Designing a minibinder against a DUF424 family protein

The target is a DUF424 family protein from Candidatus Diapherotrites, and the sequence may cover just one domain of it.

Target sequence: MLYCKMHNLQNTFILACCDKELIGKTLKDDQREVFIDENFYKGKLIDEPKLAGLLKEAESINLFGKKSVGVAIEKGFISATDIITIDGIEHAIIMKV

Starting binder, 89 residues: MSMEEILRRAARRLGLARFRDSEVEIYPLGRVGWISIRVTPEPDGRRIRASVLLKTRRGSRNITRVYDIRPGETEEDAVVRAILEALAQ

Predicted starting complex, target first:
Amino acid sequence: MLYCKMHNLQNTFILACCDKELIGKTLKDDQREVFIDENFYKGKLIDEPKLAGLLKEAESINLFGKKSVGVAIEKGFISATDIITIDGIEHAIIMKV
Amino acid sequence: MSMEEILRRAARRLGLARFRDSEVEIYPLGRVGWISIRVTPEPDGRRIRASVLLKTRRGSRNITRVYDIRPGETEEDAVVRAILEALAQ
């Protein structure tokens, strides 16, 4: 299960999605830190097929976690070389231009 | 409020990882690799300066732009706009 929330920020639609268990965690390595903010990620609980449909609609997509990132790879939005890992957690940002 | 705090708040609004006090790091968009954005205030208090370090397989380049703080915007709002515009490049 995944948390997913659609934002409209300054007329940019951003789909924020993270694996359920990541909510509220601070991820930190030697170079970077990120907070998995529920205000940004915690919307509806959805499954992977639902996320696959939503990925088609958003201008910008922000994904955290193996399940969330895996859907984007499987559906061809990105490849494995387009992701990074922060504190052992996969992350991808997709900008449709 | 310090520019570090403004950038931290802007990065949280956009779900972006913070790299340093005044930098946001943005990860691969296919061909680009990653982008680092540094934002500082201009002395006039009416503008911000955004310096974008673009790291690609061919090398790095630094692009600097100055943004007016628009009527009705806070400094944080202008930083969010600068980051969004840098991502569109």
């Amino acid at each position: 299960m995944l948390y997913c929330k659609m934002h409209n920020l300054q007329n940019t639609f951003i789909l924020a999605c993270c694996d359920k268990e990541l909510i509220g965690k601070t991820l930190k390595d030697d170079q970077r830190e990120v907070f998995i903010d529920e205000n940004f990620y915690k919307g509806k609980l959805i499954d992977e097929p639902k996320l696959a449909g939503l990925l088609k609609e958003a201008e910008s997509i922000n994904l955290f976690g193996k399940k969330s990132v895996g859907v984007a790879i499987e559906k061809g939005f990105i490849s494995a070389t387009d992701i990074i890992t922060i504190d052992g957690i996969e992350h991808a940002i997709i900008m449709k231009v | 409020m310090s520019m570090e705090e403004i950038l931290r708040r802007a990065a949280r609004r956009l779900g972006l990882a913070r790299f340093r006090d005044s930098e946001v790091e943005i990860y691969p968009l296919g061909r680009v690799g990653w982008i680092s954005i540094r934002v500082t205030p201009e002395p006039d208090g009416r503008r911000i300066r955004a310096s974008v370090l673009l790291k690609t397989r061919r090398g790095s380049r630094n692009i600097t732009r100055v943004y007016d703080i628009r009527p009705g915007e806070t400094e944080e709002d202008a930083v969010v706009r600068a980051i969004l515009e840098a991502l569109a490049q």

The target's site includes a strand and loop stretch from Lys28 to Phe35, a group around Leu9, Gln10, Thr12 and Ile14, and the strand residues Ile93 and Met95. Every structure and binding effect described here is predicted by computation, not measured. Each variant makes replacements in the running best, initially the starting binder, and is compared with it.

1. Problem: What happens with Arg13Gln and Leu14Gln in the binder's first helix and Tyr27Phe in its first strand? Solution: The variant is disfavored by the calculation, and the starting binder remains the running best. The replacements remove a charge, a hydrophobic side chain and a hydroxyl. Neither design can be placed reliably on the target, so contacts cannot explain the difference.

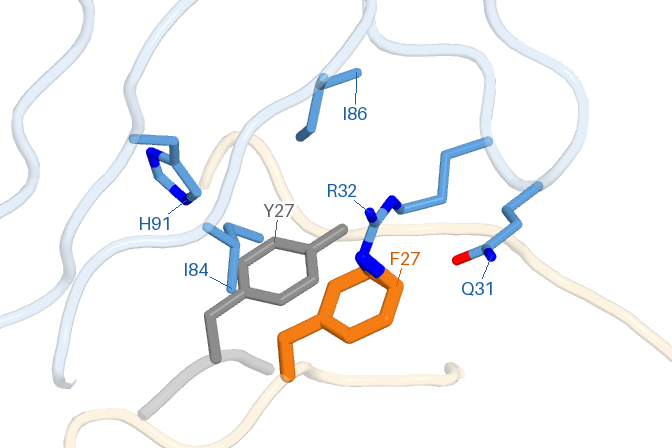
Tyr27Phe near target Gln31, Arg32, Ile84, Ile86 and His91, with the old side chain gray, the new one orange and target residues blue. The close-ups each come from a single predicted structure, whose polar contacts are dashed; some don't hold up in repeat predictions, and the text doesn't count them.

2. Problem: How does the binder fare with Pro28Asp in the first strand, Arg31Asp in a loop and Leu84Trp in the second helix? Solution: The calculation strongly favors this variant, which becomes the running best. A credible complex now appears. Asp28 forms a salt bridge with target Arg32, and the broad ring of Trp84 rests against hydrophobic target Leu9 and Ile14. Both pairings make chemical sense, whereas Asp31 lies against target Asp82, a like charge. The gain belongs to the three replacements together.

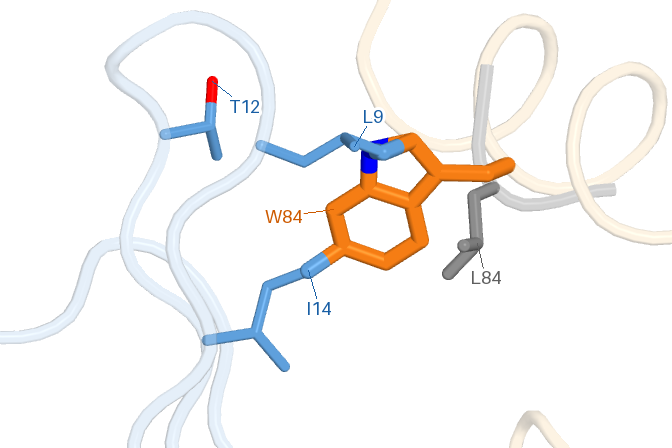
Leu84Trp with target Leu9, Thr12 and Ile14.

3. Problem: What does the loop replacement Phe19Val do? Solution: It is favored by the calculation and carried forward. Phe19 lies against target Arg32, while the smaller valine only grazes target Gln31 and Arg32. Elsewhere, binder Trp84 gains contact with target Gln10. Less bulk in the loop may let the binder settle better, even with less contact at this position.

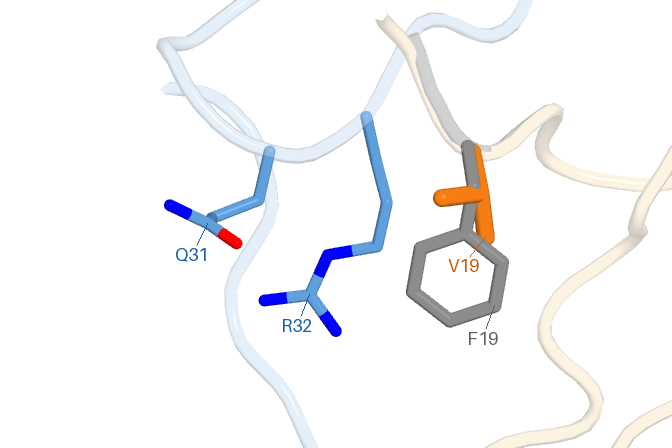
Phe19Val with target Gln31 and Arg32.

4. Problem: What follows from Leu16Glu, Ala17Gly and Arg18Phe, side by side in that loop? Solution: The set is strongly disfavored by the calculation, and no reliable pose remains. In the running best, Leu16 brushes target Glu33 and Val34, Ala17 nestles against that valine, and Arg18 holds target Glu33 by a salt bridge and a hydrogen bond between backbones. Trading a positive charge for a negative one near Glu33 is a plausible cause, though the glycine may also loosen the loop.

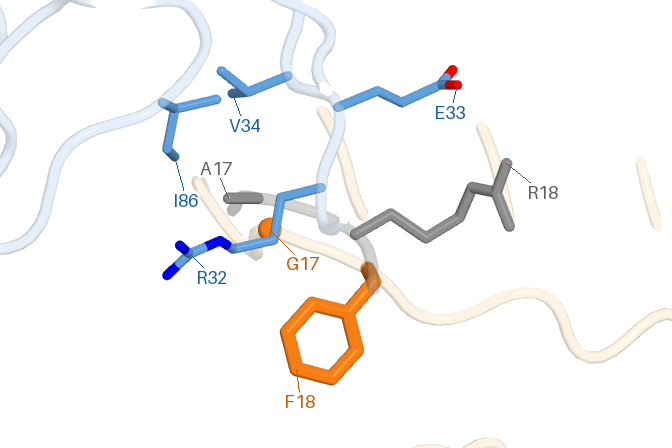
Arg18Phe and Ala17Gly with target Arg32, Glu33, Val34 and Ile86.

5. Problem: Does Leu29Met, in the first strand, make a difference? Solution: The calculation is essentially indifferent, so leucine stays. Both side chains lean on target Ile93, which suggests that either medium-sized hydrophobic residue can serve here.

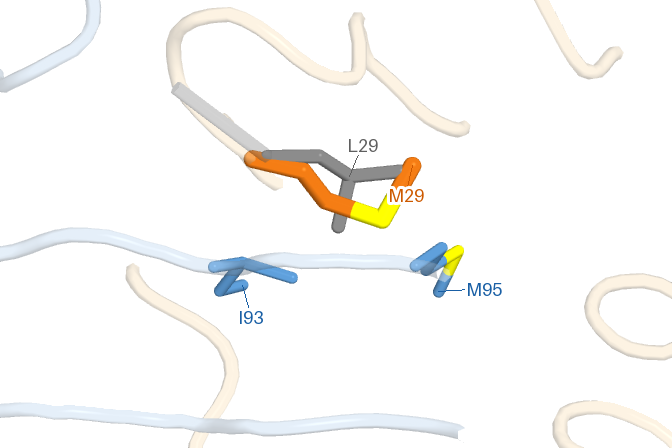
Leu29Met with target Ile93 and Met95.

6. Problem: What is the effect of Arg12Ala in the first helix, Arg18Gly in the loop and Asp28Asn in the first strand? Solution: The calculation strongly disfavors them, and the binder's placement becomes uncertain. Arg12 loses the long side chain that lay against target Phe35. Glycine and neutral asparagine cannot supply the salt bridges to target Glu33 and Arg32. Any of these losses could matter.

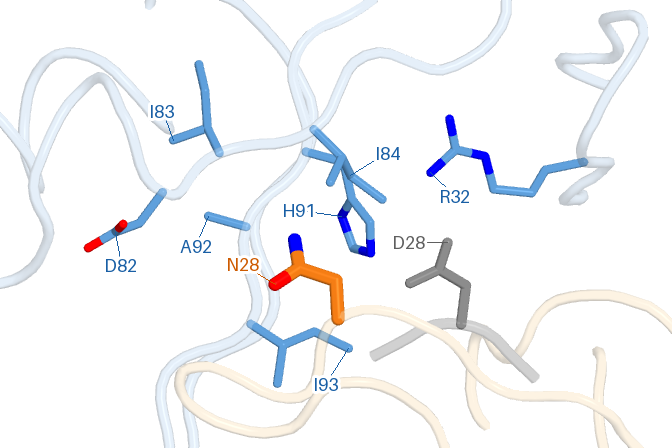
Asp28Asn with target Arg32, Asp82, Ile84, His91 and Ile93.

7. Problem: How do the loop replacements Arg20Asn and Arg58Val fare alongside Asp28Tyr? Solution: This variant is heavily disfavored by the calculation and has no dependable pose. In the running best, Arg20 spreads across target Lys28, Gln31, Arg32 and Glu33, despite sharing the lysine's charge, and hydrogen bonds to the backbone of target Asp29 and Gln31. Asparagine probably lacks that reach, and tyrosine lacks the charge to pair with target Arg32. Arg58 makes only glancing contact with target Val97.

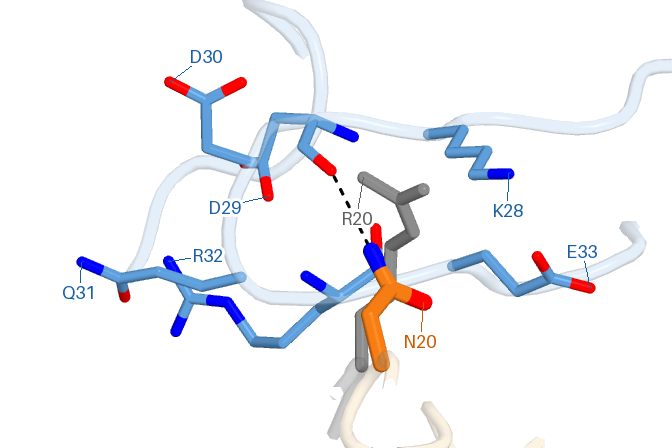
Arg20Asn with target residues Lys28 through Glu33.

8. Problem: What about Asp21Leu in the loop, with Glu85Lys and Leu87Tyr in the second helix? Solution: Together they are strongly disfavored by the calculation, leaving no trustworthy complex. Asp21 only skims target Asp30, but Glu85 hydrogen bonds to target Gln10 and Leu87 sits against target Met95. Reversing the charge at 85 may upset the hydrogen bond, and a large, polar-tipped ring at 87 may fit the methionine poorly.

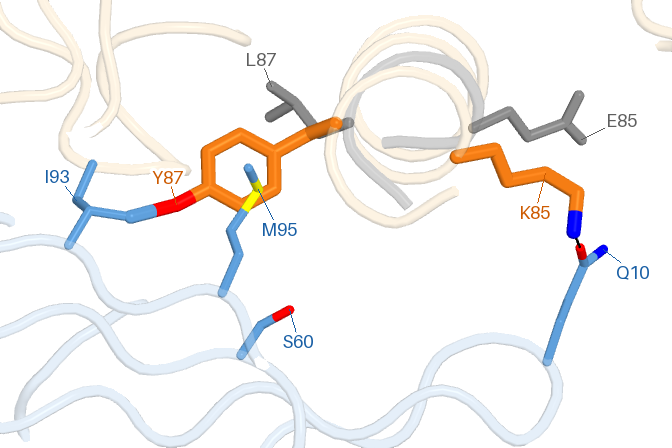
Leu87Tyr and Glu85Lys with target Gln10, Ser60, Ile93 and Met95.

9. Problem: What comes of Asp21Glu, which lengthens an acidic loop side chain? Solution: It is neither favored nor disfavored by the calculation, and aspartate is retained. The faint contact with target Asp30 gives way to no consistent contact at all, suggesting that it contributes little.

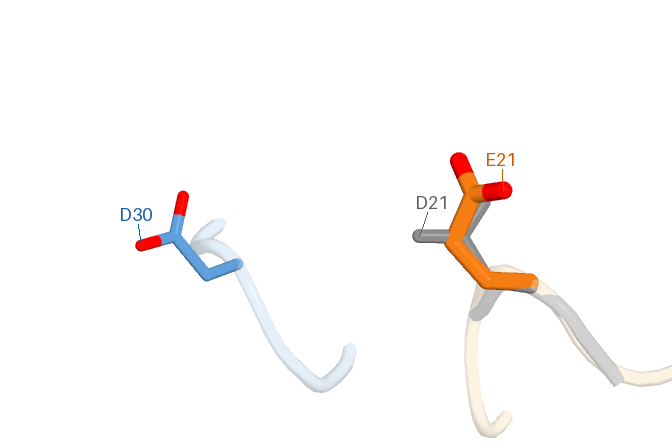
Asp21Glu with target Asp30.

10. Problem: How does Leu14Lys in the first helix compare? Solution: The calculation strongly disfavors it, and the pose is no longer reliable. Leu14 only lightly touches target Leu9, Phe40 and Asn62, so lost contact hardly explains so large an effect. Lysine may place a charge in largely hydrophobic surroundings, or disturb the binder's own fold.

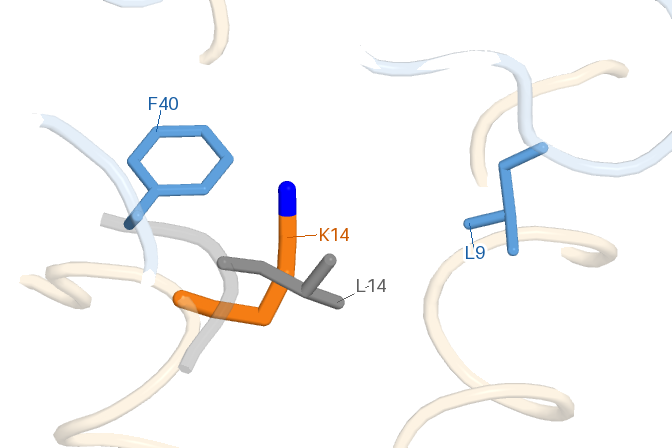
Leu14Lys with target Leu9 and Phe40.

11. Problem: What happens when the loop carries Ala17Tyr? Solution: This single replacement is strongly disfavored by the calculation, with no convincing placement left. The methyl group of Ala17 fits against target Val34, right beside the backbone pairing of binder Arg18 with target Glu33. A tyrosine ring probably needs more room than this close approach allows.

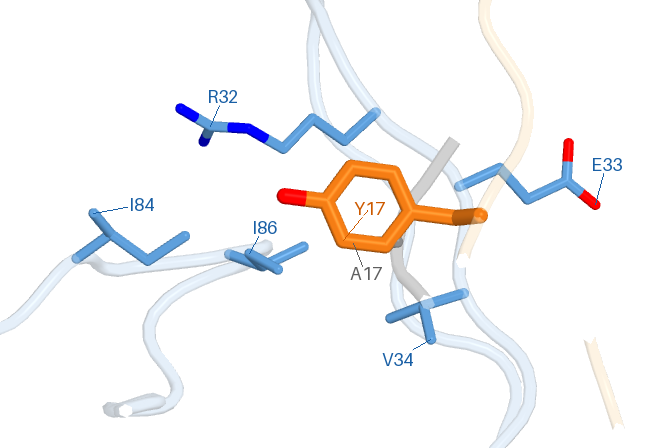
Ala17Tyr with target Arg32, Glu33, Val34, Ile84 and Ile86.

12. Problem: What results from exchanging two arginines for aromatics, Arg12Tyr and Arg20Tyr? Solution: The pair is heavily disfavored by the calculation, and the complex becomes uncertain. Tyrosine might in principle suit target Phe35, the partner of Arg12. At position 20, however, a rigid ring may be unable to follow arginine's path along target Lys28 to Glu33. The two effects cannot be separated.

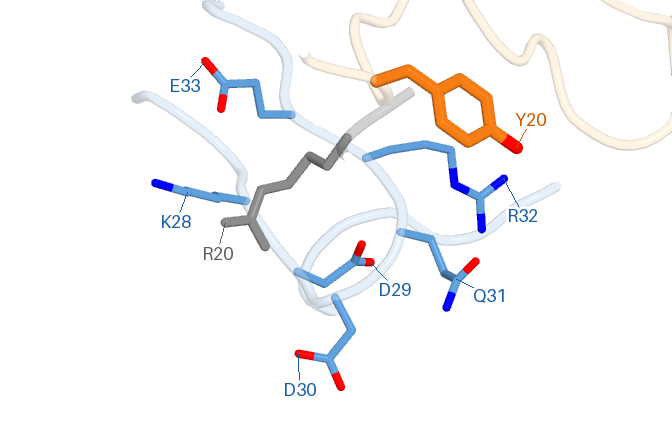
Arg20Tyr with target residues Lys28 through Glu33.

13. Problem: How do Arg18Leu and Asp28Asn fare with Arg81Phe in the second helix? Solution: The calculation strongly disfavors the combination and finds no dependable pose. Arg81 merely brushes target Gln10. As in variant 6, the charges that pair with target Glu33 and Arg32 are both removed, which makes them the likelier explanation.

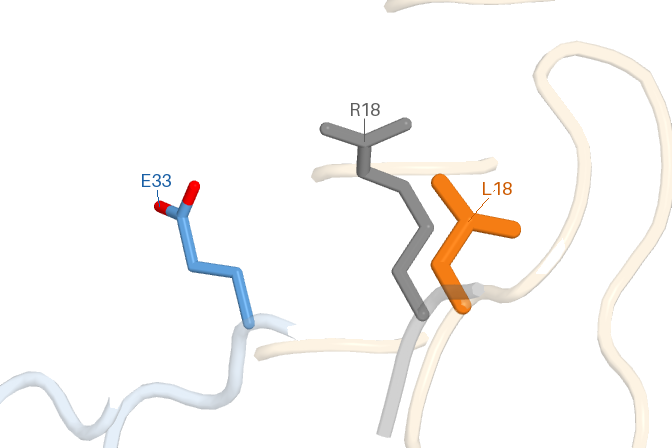
Arg18Leu with target Glu33.

14. Problem: What do Glu42Asp in a loop and Trp84Arg in the second helix do? Solution: They are disfavored by the calculation and are not kept. Position 42 has no lasting target contact either way. Trp84 by now covers target Leu9, Gln10, Thr12 and Ile14 and hydrogen bonds to the Leu9 backbone, while arginine keeps only the packing against Leu9. A narrow, charged side chain seems a poor substitute for the ring on this partly hydrophobic patch.

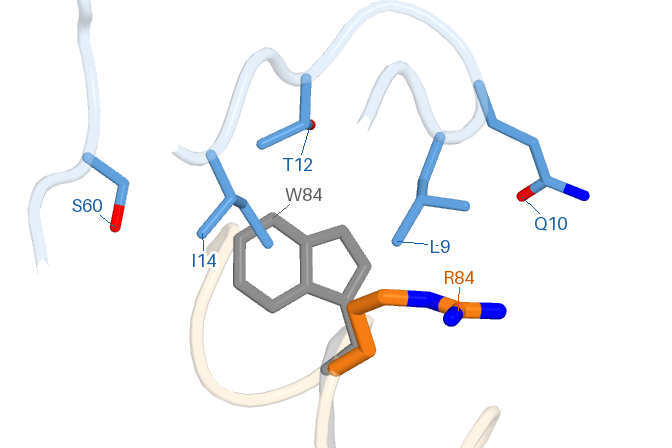
Trp84Arg with target Leu9, Gln10, Thr12, Ile14 and Ser60.

15. Problem: What is the result of Ile63Arg in the fourth strand and Leu87Ile in the second helix? Solution: The variant is favored by the calculation and becomes the running best. Neither residue at 63 steadily contacts the target, and isoleucine meets target Met95 as leucine does. Binder Trp84 newly reaches target Ser60, hinting at a small adjustment of the helix, but the contacts do not show which replacement helps.

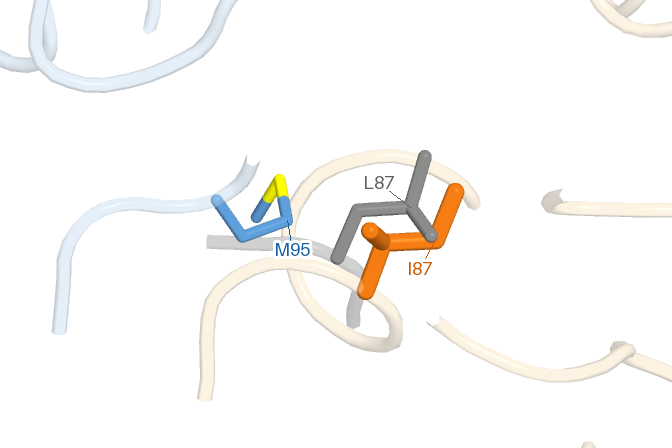
Leu87Ile with target Met95.

16. Problem: How does the binder respond to Arg13Trp and Leu14Val in the first helix, plus Arg18Lys? Solution: The calculation strongly disfavors this variant, whose position on the target is unresolved. Arg13 grazes target Asp37 and Phe40, and Leu14 also makes only light contacts. Lysine keeps the charge facing target Glu33, yet that does not preserve the pose. Its different shape, the bulky tryptophan or the shorter valine could be responsible.

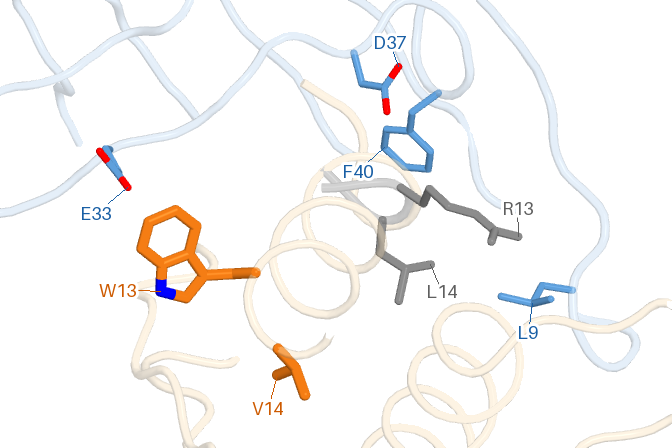
Arg13Trp and Leu14Val with target Leu9, Glu33, Asp37 and Phe40.

17. Problem: What follows from Arg18Gln and Ile87Val, with Gly30Arg in the first strand? Solution: These are strongly disfavored by the calculation, and the binder shifts. Gln18 keeps the backbone bond to target Glu33 but loses the salt bridge and packing. Position 30 trades a light touch on target Ile84 for one on Ile94, while Val87 still meets target Met95. Binder Ala17 leaves target Val34, and Arg20 leaves target Gln31. New bonds from binder Glu25 and Tyr27 to target Arg32 apparently do not compensate.

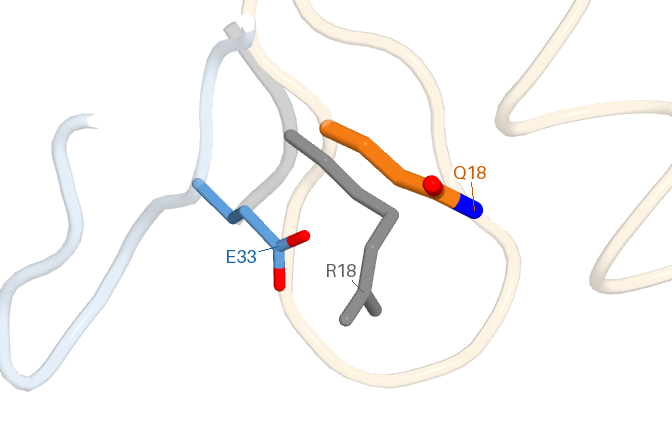
Arg18Gln with target Glu33.

18. Problem: What about Arg18Tyr and Ile87Val, with Ala88Leu in the second helix? Solution: The set is heavily disfavored by the calculation and is dropped. Tyr18 retains only the backbone bond to target Glu33, which now forms a salt bridge with binder Arg8. Val87 stays against target Met95, and Leu88 reaches target Thr12 where alanine just skimmed Met95. Binder Ala17 loses target Val34, and Arg20 loses target Lys28 and Asp29. Backbone pairing at 18 appears insufficient to keep the loop seated.

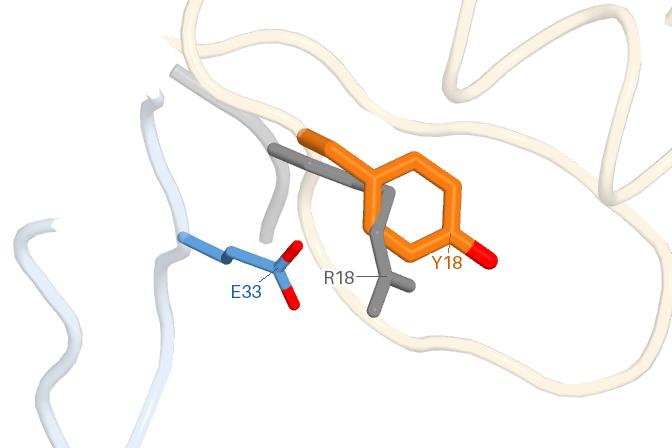
Arg18Tyr with target Glu33.

The best design overall is variant 15, carrying Phe19Val, Pro28Asp, Arg31Asp, Ile63Arg, Leu84Trp and Leu87Ile. The calculation strongly favors it over the start and models its interface with confidence.

Final sequence: MSMEEILRRAARRLGLARVRDSEVEIYDLGDVGWISIRVTPEPDGRRIRASVLLKTRRGSRNRTRVYDIRPGETEEDAVVRAIWEAIAQ

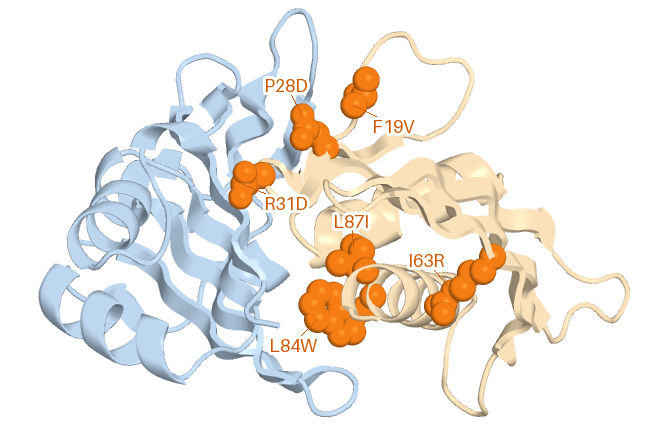
The whole final complex, with the target pale blue, the binder pale orange and side chains that differ from the start as orange spheres.

For this target, the predictions favor a binder loop that runs closely along target Lys28 to Val34. That means a small alanine at binder position 17, arginine at 18 to pair with target Glu33, and a long arginine at 20. An aspartate at binder position 28 complements target Arg32. The evidence for 18, 20 and 28 comes from combined replacements, so their individual importance is inferred. Binder Arg12 against target Phe35, and the Gly15 backbone bonded to target Asn62, extend the interface.

The predictions also favor hydrophobic cover: tryptophan at binder position 84 over target Leu9, Gln10, Thr12 and Ile14, isoleucine at 87 against target Met95, leucine or methionine at 29 against target Ile93, and valine at 32 touching both Ile93 and Met95. Valine is preferred to phenylalanine at binder position 19, while 21 accepts either acidic residue. The clearest things to avoid are lysine at 14 and a bulky ring at 17, each strongly disfavored alone. The calculations also argue against combinations that give up the salt bridges, Arg20 or Trp84.